A protein surface that mixes charged and greasy side chains poses an awkward problem: a binder must cover the nonpolar patches without stranding polar groups away from water. The site considered here, on a LUD domain-containing protein from Geminicoccaceae, was such a surface, formed mainly by a helix, the loop after it and a strand. The binder was a nanobody (VHH). No experiment stands behind this account, since both the structures and the effects on binding were computed.

Target sequence: MKQDDTSRETILRRIREQIGRSPDEDARARERVHAHLASLEPNIVPARGQGDDEHRQRVFTERAQSVQAEVQRVRSWGDIPPAVSAWLRLHNLPQKLVMAPDARLGEAGWNSQPLLRVRSGAAEDEDVNGLTIAESGVAETGTLCLASAPERPTLLAWLPENSIIALPSSRIVPAYEDALRLYSEEHESPPRSINFITGPSRTGDIGQKLELGAHGPRRLLILIIDEA

Starting nanobody: EVQLVESGGGLVQPGGSLRLSCAASGGTSKKNMMGWFRQAPGKEREFVAAIFLGSGVTAYADSVKGRFTISADNSKNTAYLQMNSLKPEDTAVYYCAKLSSGGEFDWGQGTLVTVSS

Modelled complex:
Amino acid sequence: MKQDDTSRETILRRIREQIGRSPDEDARARERVHAHLASLEPNIVPARGQGDDEHRQRVFTERAQSVQAEVQRVRSWGDIPPAVSAWLRLHNLPQKLVMAPDARLGEAGWNSQPLLRVRSGAAEDEDVNGLTIAESGVAETGTLCLASAPERPTLLAWLPENSIIALPSSRIVPAYEDALRLYSEEHESPPRSINFITGPSRTGDIGQKLELGAHGPRRLLILIIDEA
Amino acid sequence: EVQLVESGGGLVQPGGSLRLSCAASGGTSKKNMMGWFRQAPGKEREFVAAIFLGSGVTAYADSVKGRFTISADNSKNTAYLQMNSLKPEDTAVYYCAKLSSGGEFDWGQGTLVTVSS
């Protein structure tokens, strides 16, 4: 009889069981993830299944808000300029903006906001408000995935004190591995950088890209675009 | 088919360090990424770190930035996770993962890390 196998072994066995090392639990989790992803094409997977999409978007919003990001929904790219202008007014911020030189932003209709001064390009030290587009969003943590590209300079999300990030609702995925897989499927080569942002930074937060010496944004607005 | 073998897990005191290794063998795949994920009791699996093998570009979850470092030795098809300043919250089963050419992750069997006095 191995009567208590020693309480130590019993405790270790229970820990292993509770950590989800059960083959059945792992297999079920993998099957659910694989079945969901296999039912959709890679670049449209997050947009299919309305009930699943609405749930995923709600979870993303709740998690992002729980880490002090502000989240707004807009119907289309054309609704971004008035949303940005209103948000800047709400916070008594300058009506000035540097945005990524991405056509989706450039074609949004900024002339509808004549008091907002918009520049397209990379962030500079004097820029206080920046706008760019996330590669994807991770619902389980409210996290934005930002991959570098010529049309989306890396520092736009970090250098300005106030960061606004557009996120097509169709690009909200369940987990980090889904975001990484989606990037790898859509791109032949790795980016020069890929970063995950979960909420705004606090003053003195050095968890951002240390090699750049930049601090993270103090305010973060996420604009989820429904008709992207 | 890729096989992933983790090693280096164990019991460590808070503030201590561990180095995890993940050796990949088998399979043919494009240059892609390897990473580490973890799952603590009662929680969903979460991302820890990833490295793109060709460029060496890395990404980290906020909870481990500054404490964990991912690296790779391409000649050995091995990824490493150096874990410093360990906290009880880092207790989890750590899984190595590699993104295959088919767009799915291959997963290791996991190695247990326990951070406890």
């Amino acid at each position: 009889m191995k009567q208590d196998d020693t309480s130590r072994e019993t405790i270790l066995r229970r820990i292993r069981e509770q950590i989800g090392r059960s083959p059945d639990e792992d297999a079920r989790a993998r099957e659910r993830v694989h079945a969901h992803l296999a039912s959709l094409e890679p670049n449209i997977v997050p947009a299919r299944g309305q009930g699943d999409d609405e749930h995923r978007q709600r979870v993303f919003t709740e998690r992002a808000q729980s880490v002090q990001a502000e989240v707004q929904r807009v119907r289309s790219w054309g609704d971004i300029p008035p949303a940005v202008s209103a948000w800047l007014r709400l916070h008594n911020l300058p009506q000035k903006l540097v945005m990524a030189p991405d056509a989706r932003l450039g074609e949004a209709g900024w002339n509808s906001q004549p008091l907002l001064r918009v520049r397209s390009g990379a962030a500079e030290d004097e820029d206080v408000n920046g706008l760019t587009i996330a590669e994807s969003g991770v619902a389980e943590t409210g996290t934005l995935c930002l991959a570098s590209a010529p049309e989306r300079p890396t520092l736009l999300a970090w250098l300005p004190e106030n960061s606004i990030i557009a996120l097509p609702s169709s690009r909200i995925v369940p987990a980090y591995e889904d975001a990484l897989r989606l990037y790898s499927e859509e791109h032949e080569s790795p980016p020069r950088s890929i970063n995950f942002i979960t909420g705004p930074s606090r003053t003195g937060d050095i968890g951002q890209k240390l090699e750049l010496g930049a601090h993270g944004p103090r305010r973060l607005l996420i604009l989820i675009i429904d008709e992207a | 088919e890729v096989q992933l073998v983790e090693s280096g897990g164990g019991l460590v005191q808070p503030g201590g360090s561990l180095r995890l290794s993940c050796a990949a063998s088998g399979g043919t795949s494009k240059k892609n990424m390897m990473g580490w994920f973890r799952q603590a009791p009662g929680k969903e699996r979460e991302f820890v770190a990833a490295i793109f093998l060709g460029s060496g570009v890395t990404a980290y979850a906020d909870s481990v930035k500054g404490r964990f470092t991912i690296s790779a030795d391409n000649s050995k098809n091995t990824a490493y996770l150096q874990m410093n300043s360990l906290k009880p919250e880092d207790t989890a089963v750590y899984y190595c993962a590699k993104l295959s050419s088919g767009g799915e992750f291959d997963w290791g069997q996991g190695t247990l890390v326990t951070v406890s006095s």

Residues are numbered sequentially along each chain, not by an antibody convention. Each variant was built from the best design so far, the current lead, and compared with it.

## Variant 1: G103E, E104L and F105R

In the nanobody's CDR3, Gly103 grazed the target's Arg181 and Glu185, Glu104 grazed Arg181, and Phe105 rested against Glu177. Mutating all three gave a poorer predicted binder. No reliable binding arrangement emerged, and no single mutation could be blamed, although losing the aromatic ring may have outweighed any attraction between Arg105 and Glu177.

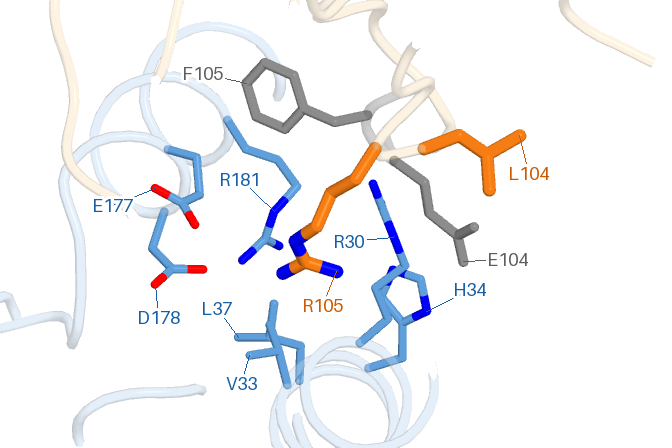
E104L and F105R overlaid on the earlier pose near target Glu177, Asp178 and Arg181, with old side chains gray, new ones orange and target residues blue. The close-ups each come from a single predicted structure, whose polar contacts are dashed; only those that persist from model to model count as bonds in the text.

## Variant 2: L99T

Leu99, also in CDR3, lay against the target's Arg181. Its replacement by threonine was predicted to weaken binding, and the complex could not be modelled with confidence. Arginine has a hydrocarbon stem beneath its charged tip, which leucine probably covered better than a shorter, more polar residue could.

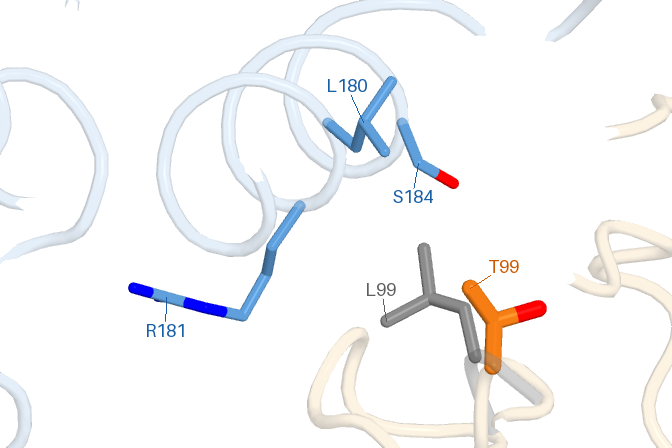
L99T overlaid on the earlier pose, beside target Leu180, Arg181 and Ser184.

## Variant 3: L99D

The same leucine next became aspartate, bringing a negative charge to the position beside Arg181. This too was a poorer predicted binder, with no dependable pose. Together, the two substitutions suggested that nonpolar contact mattered more here than an opportunity for hydrogen bonding or charge pairing.

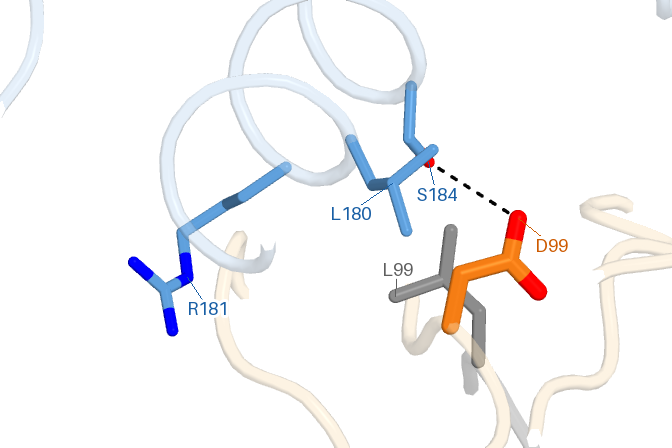
L99D with target Leu180, Arg181 and Ser184.

## Variant 4: E104S and F105E

Glu104, at the fringe of the target's Arg181, became serine, while Phe105, against Glu177, became glutamate. The pair was predicted to weaken binding and left the nanobody's placement uncertain. Exchanging a ring for an acid next to another acid was a plausible cause, but the two mutations were not separated.

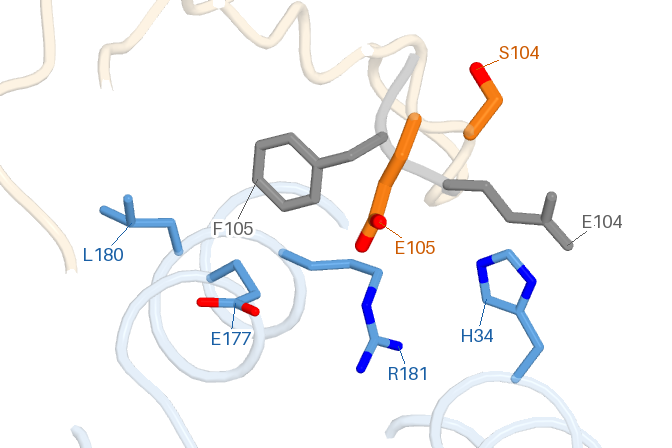
E104S and F105E overlaid on the earlier pose, with target His34, Glu177, Leu180 and Arg181.

## Variant 5: T58I

Thr58 in CDR2 made only glancing contact with the target's Ile194. Isoleucine, which keeps threonine's branched shape but lacks its hydroxyl, made the nanobody a poorer predicted binder. There was no trustworthy model of the complex, and so slight an original contact did not explain the loss.

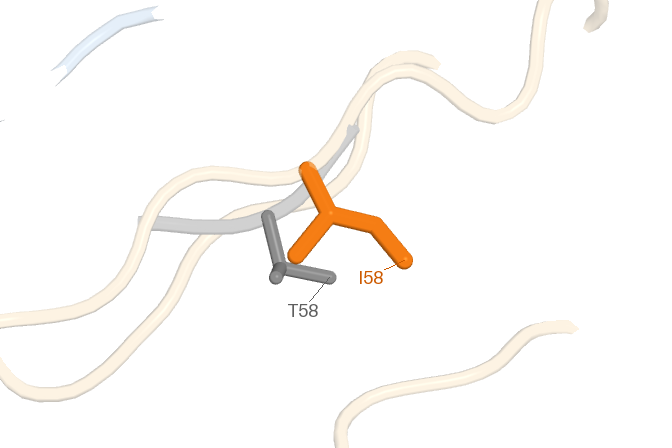
T58I, with no target residue close enough to be drawn.

## Variant 6: F52I

Phe52 in CDR2 leaned on Pro190 and Pro191 in the target loop. With isoleucine in its place, predicted binding weakened and no convincing pose was found. Proline rings associate well with flat aromatic faces, so a branched aliphatic group may have been an inadequate substitute despite being hydrophobic.

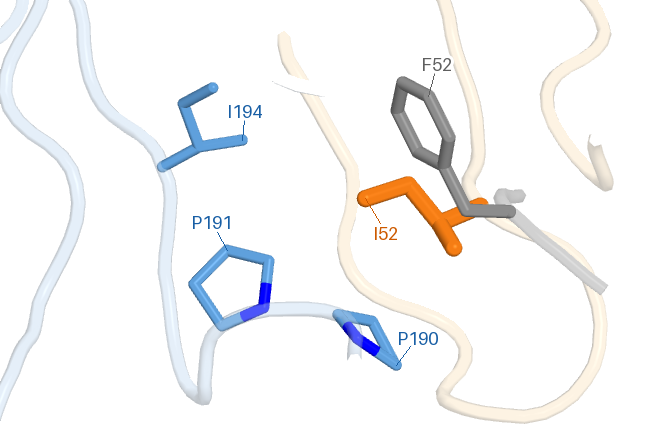
F52I beside target Pro190, Pro191 and Ile194.

## Variant 7: F52L and A59L

Leucine replaced both Phe52, on the target's proline pair, and Ala59, which touched target Phe196. The result was a poorer predicted binder whose position on the target remained unresolved. Loss of the ring could again have been responsible, as could crowding at position 59.

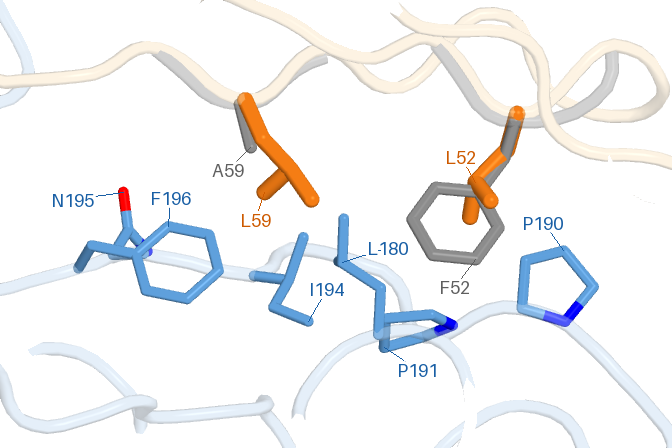
F52L and A59L overlaid on the earlier pose, near target Pro190, Pro191, Ile194 and Phe196.

## Variant 8: V57T

Val57 in CDR2 sat against Arg192 and Ser193 of the target loop. Threonine was predicted to strengthen binding, and this variant became the current lead. In a shifted pose, Thr57 kept contact with Ser193 and formed a hydrogen bond to the backbone of Pro191. Threonine is nearly the same shape as valine, so it probably satisfied an exposed backbone group without needing more room.

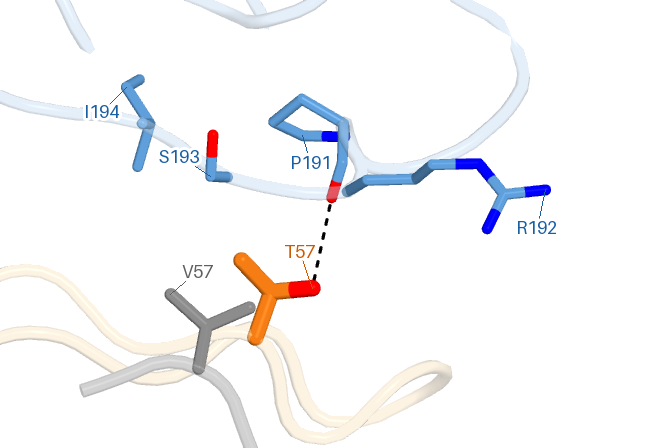
V57T with target Pro191, Arg192, Ser193 and Ile194.

## Variant 9: S55A and G103T

In the current lead, Ser55 of CDR2 touched the target's Pro190, and the backbone of Gly103 was hydrogen-bonded to Arg181. The double mutant was a better predicted binder, and both mutations were carried forward.

The new residues preserved those interactions. As the pose adjusted, however, Phe52 gained contact with target Tyr183 and Phe105 lost a contact it had acquired with Arg181. Alanine may have suited the nonpolar proline better than serine did, but neither mutation could be credited individually.

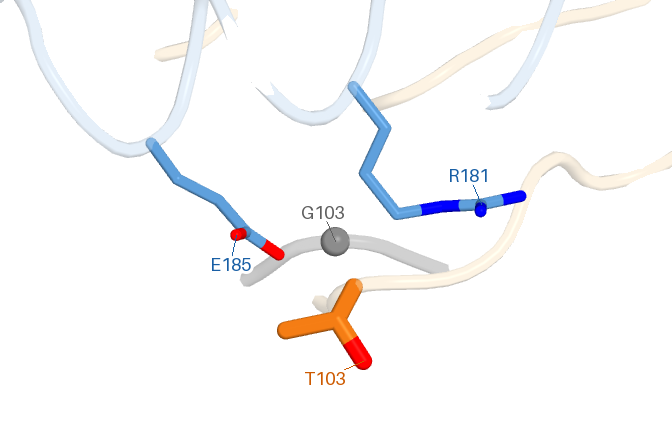
G103T near target Arg181 and Glu185, with the old binder overlaid on the new pose.

## Variant 10: E104A

Glu104 still only brushed the target's Arg181. Trimming it to alanine left predicted binding essentially unchanged, and the mutation was not kept. The pose moved, but Ala104 remained just as peripheral. The acid had apparently contributed little, which also made the loss of Phe105 a likelier source of trouble in variants 1 and 4.

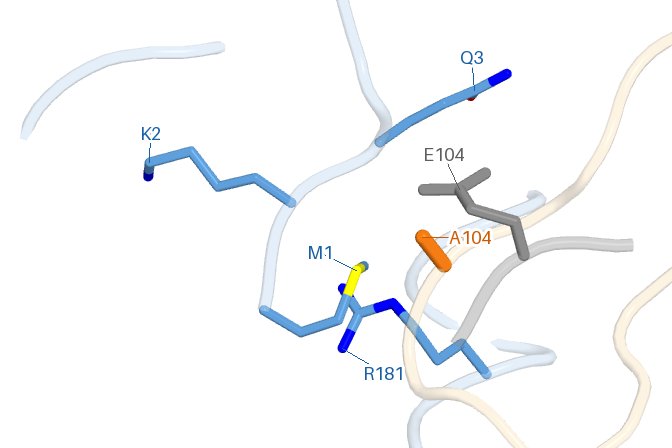
E104A with target Arg181 and the N-terminal Met1, Lys2 and Gln3.

## Variant 11: F52L, A59V and T103H

Phe52 now contacted the target's Tyr183 as well as both prolines, Ala59 met Ile194 and Phe196, and Thr103 bonded through its backbone to Arg181. Changing all three was predicted to weaken binding greatly, and no credible complex was obtained. The causes could not be disentangled, though every variant lacking the ring at position 52 had fared poorly.

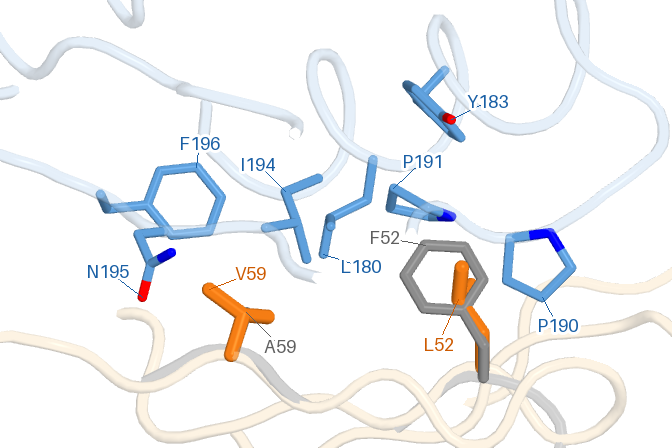
F52L and A59V overlaid on the earlier pose, near target Tyr183, Pro190, Pro191, Ile194 and Phe196.

## Variant 12: T58F

Thr58, still marginal to the target's Ile194, was replaced by phenylalanine. This variant was a much poorer predicted binder. The new ring only skimmed Ile194 and Glu211, while the pose shifted and Phe52 lost contact with Tyr183. As with isoleucine, added hydrophobic bulk brought no evident benefit, and it may have disturbed the seating of CDR2.

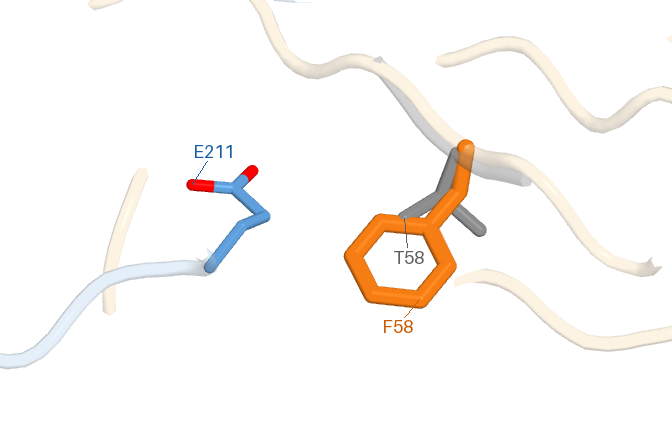
T58F near target Glu211, with the old binder overlaid on the new pose.

## Variant 13: F105W

Phe105 lay against Glu177 and Leu180 on the target helix. Enlarging it to tryptophan was predicted to strengthen binding greatly, giving a new lead. Trp105 retained both contacts in a shifted pose and added a hydrogen bond to the backbone of Glu177. The indole offers a broad nonpolar face together with an NH donor, a combination that probably suited this partly polar patch.

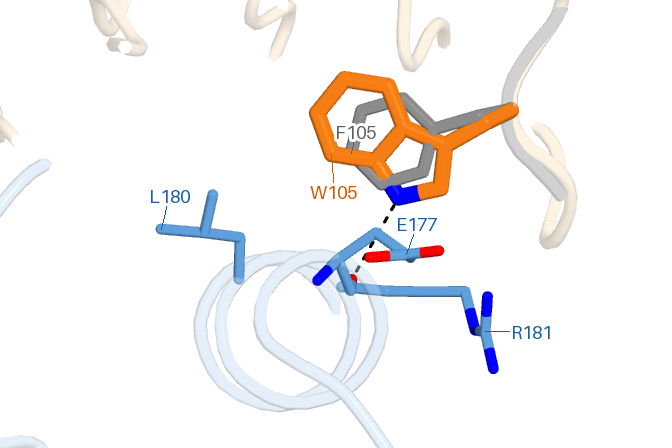
F105W with target Glu177, Leu180 and Arg181, the old binder overlaid on the new pose.

## Variant 14: K31H, M33L and T103G

In CDR1, Lys31 hydrogen-bonded to the backbone of the target's Ser184 and touched Glu188, while Met33 contacted Leu180. Thr103 by now only grazed Arg181 and Glu185. The triple mutant, which restored the original glycine, was a better predicted binder and became the current lead.

In the adjusted pose, His31 bonded to the backbones of Ser184 and His187 and nestled against Ser184, Glu188, Ser189 and Pro190. Its neighbour Lys30 gained bonds to the same two backbones. Leu33 kept the Leu180 contact, and the backbone of Gly103 again bonded to Arg181. A closer fit of CDR1 at the end of the helix was a likely explanation, although no mutation was tested alone.

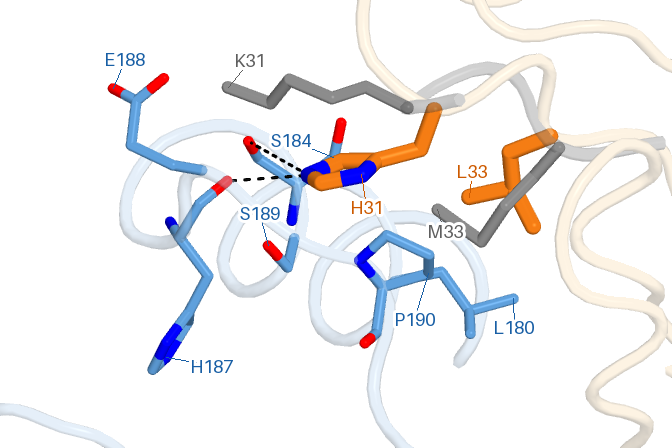
K31H and M33L near target Leu180, Ser184 and His187 through Pro190, with the old binder overlaid on the new pose.

## Variant 15: L33Y

Leu33 formed a nonpolar contact with the target's Leu180. Tyrosine at this position produced a much poorer predicted binder. It lay against Ser184 instead, and in the altered pose Lys30 lost its bond to His187 and His31 lost contact with Pro190. The rigid ring probably did not fit a space that had accepted methionine and leucine, and so displaced neighbouring CDR1 residues.

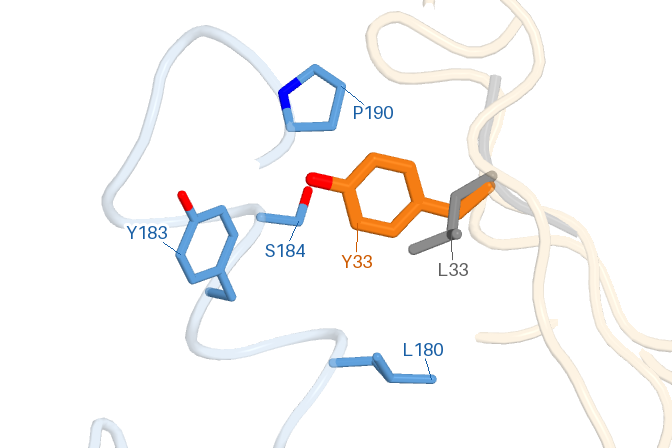
L33Y with target Leu180, Tyr183, Ser184 and Pro190, the old binder overlaid on the new pose.

## Variant 16: T57E

Thr57 hydrogen-bonded to the backbone of the target's Pro191 and fitted against that residue and Ser193. Glutamate was predicted to weaken binding severely, leaving no well-defined pose. Longer than valine or threonine, and unable to donate a side-chain hydrogen bond when ionized, it was probably a poor partner for the loop backbone despite the nearby Arg192.

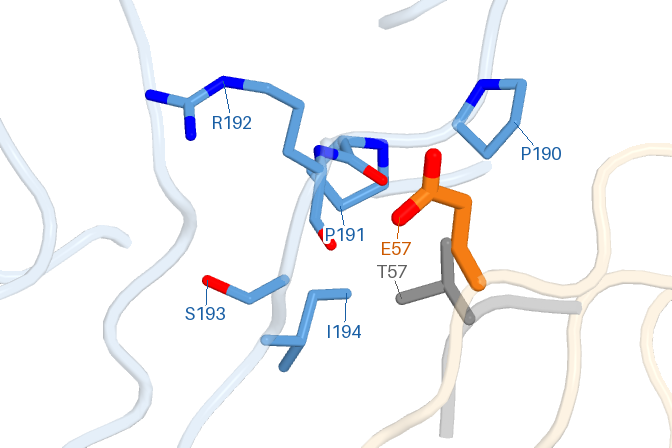
T57E beside target Pro190, Pro191, Arg192, Ser193 and Ile194.

## Variant 17: G103Q

Gly103 engaged the target's Arg181 through its backbone. Glutamine made no appreciable difference to predicted binding, so the current lead stood. Gln103 kept the backbone bond, contacted Arg181 and Glu185, and hydrogen-bonded to Ser184. However, the pose shifted and His31 lost its own bond to Ser184, so the gains and losses may have cancelled.

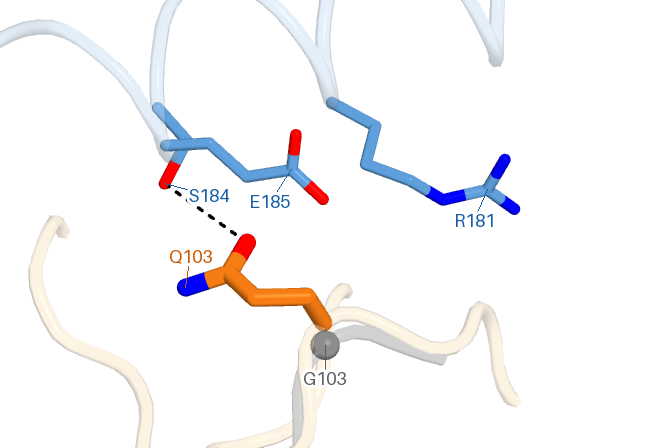
G103Q with target Arg181, Ser184 and Glu185, the old binder overlaid on the new pose.

## The final design

Variant 14 was the best design overall. It carried K31H, M33L, S55A, V57T and F105W, had a confidently modelled interface, and was a much better predicted binder than the starting nanobody.

Final sequence: EVQLVESGGGLVQPGGSLRLSCAASGGTSKHNLMGWFRQAPGKEREFVAAIFLGAGTTAYADSVKGRFTISADNSKNTAYLQMNSLKPEDTAVYYCAKLSSGGEWDWGQGTLVTVSS

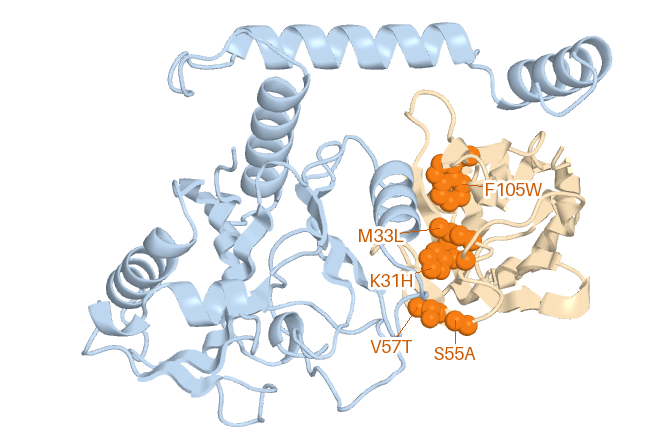
The final complex, with the target pale blue, the binder pale orange and the side chains that differ from the start as orange spheres.

## What the target wanted from a binder

The predictions favored side chains that combined a close fit with hydrogen bonds to the target's backbone. The clearest cases were the nanobody's Trp105, an aromatic donor at target Glu177 and Leu180, and Thr57, a compact hydroxyl donor at Pro191. Lys30 and His31 applied the same principle around Ser184 and His187, although their benefit was not isolated.

Elsewhere, the favored residues were nonpolar: an aromatic ring at position 52 on the target's prolines, leucine at 99 against Arg181, and an aliphatic chain at 33 against Leu180. Alanine was retained at 55 and 59, on less direct evidence. The framework also contributed, with Phe47 against target Tyr176 and Phe196, Phe37 and a salt bridge from Arg45 at Glu177, and Lys65 bonded to the backbone of Phe196. None of these framework residues was varied, nor was Glu44, which remained near the like-charged target Glu140.

Positions 103 and 104 tolerated glutamine and alanine, respectively, without predicted gain. The predictions argued against short polar residues at 99, glutamate at 57, tyrosine at 33, larger hydrophobic residues at 58, and giving up the ring at 52 or, less directly, at 105. A nearby arginine on the target was not sufficient reason to introduce an acid.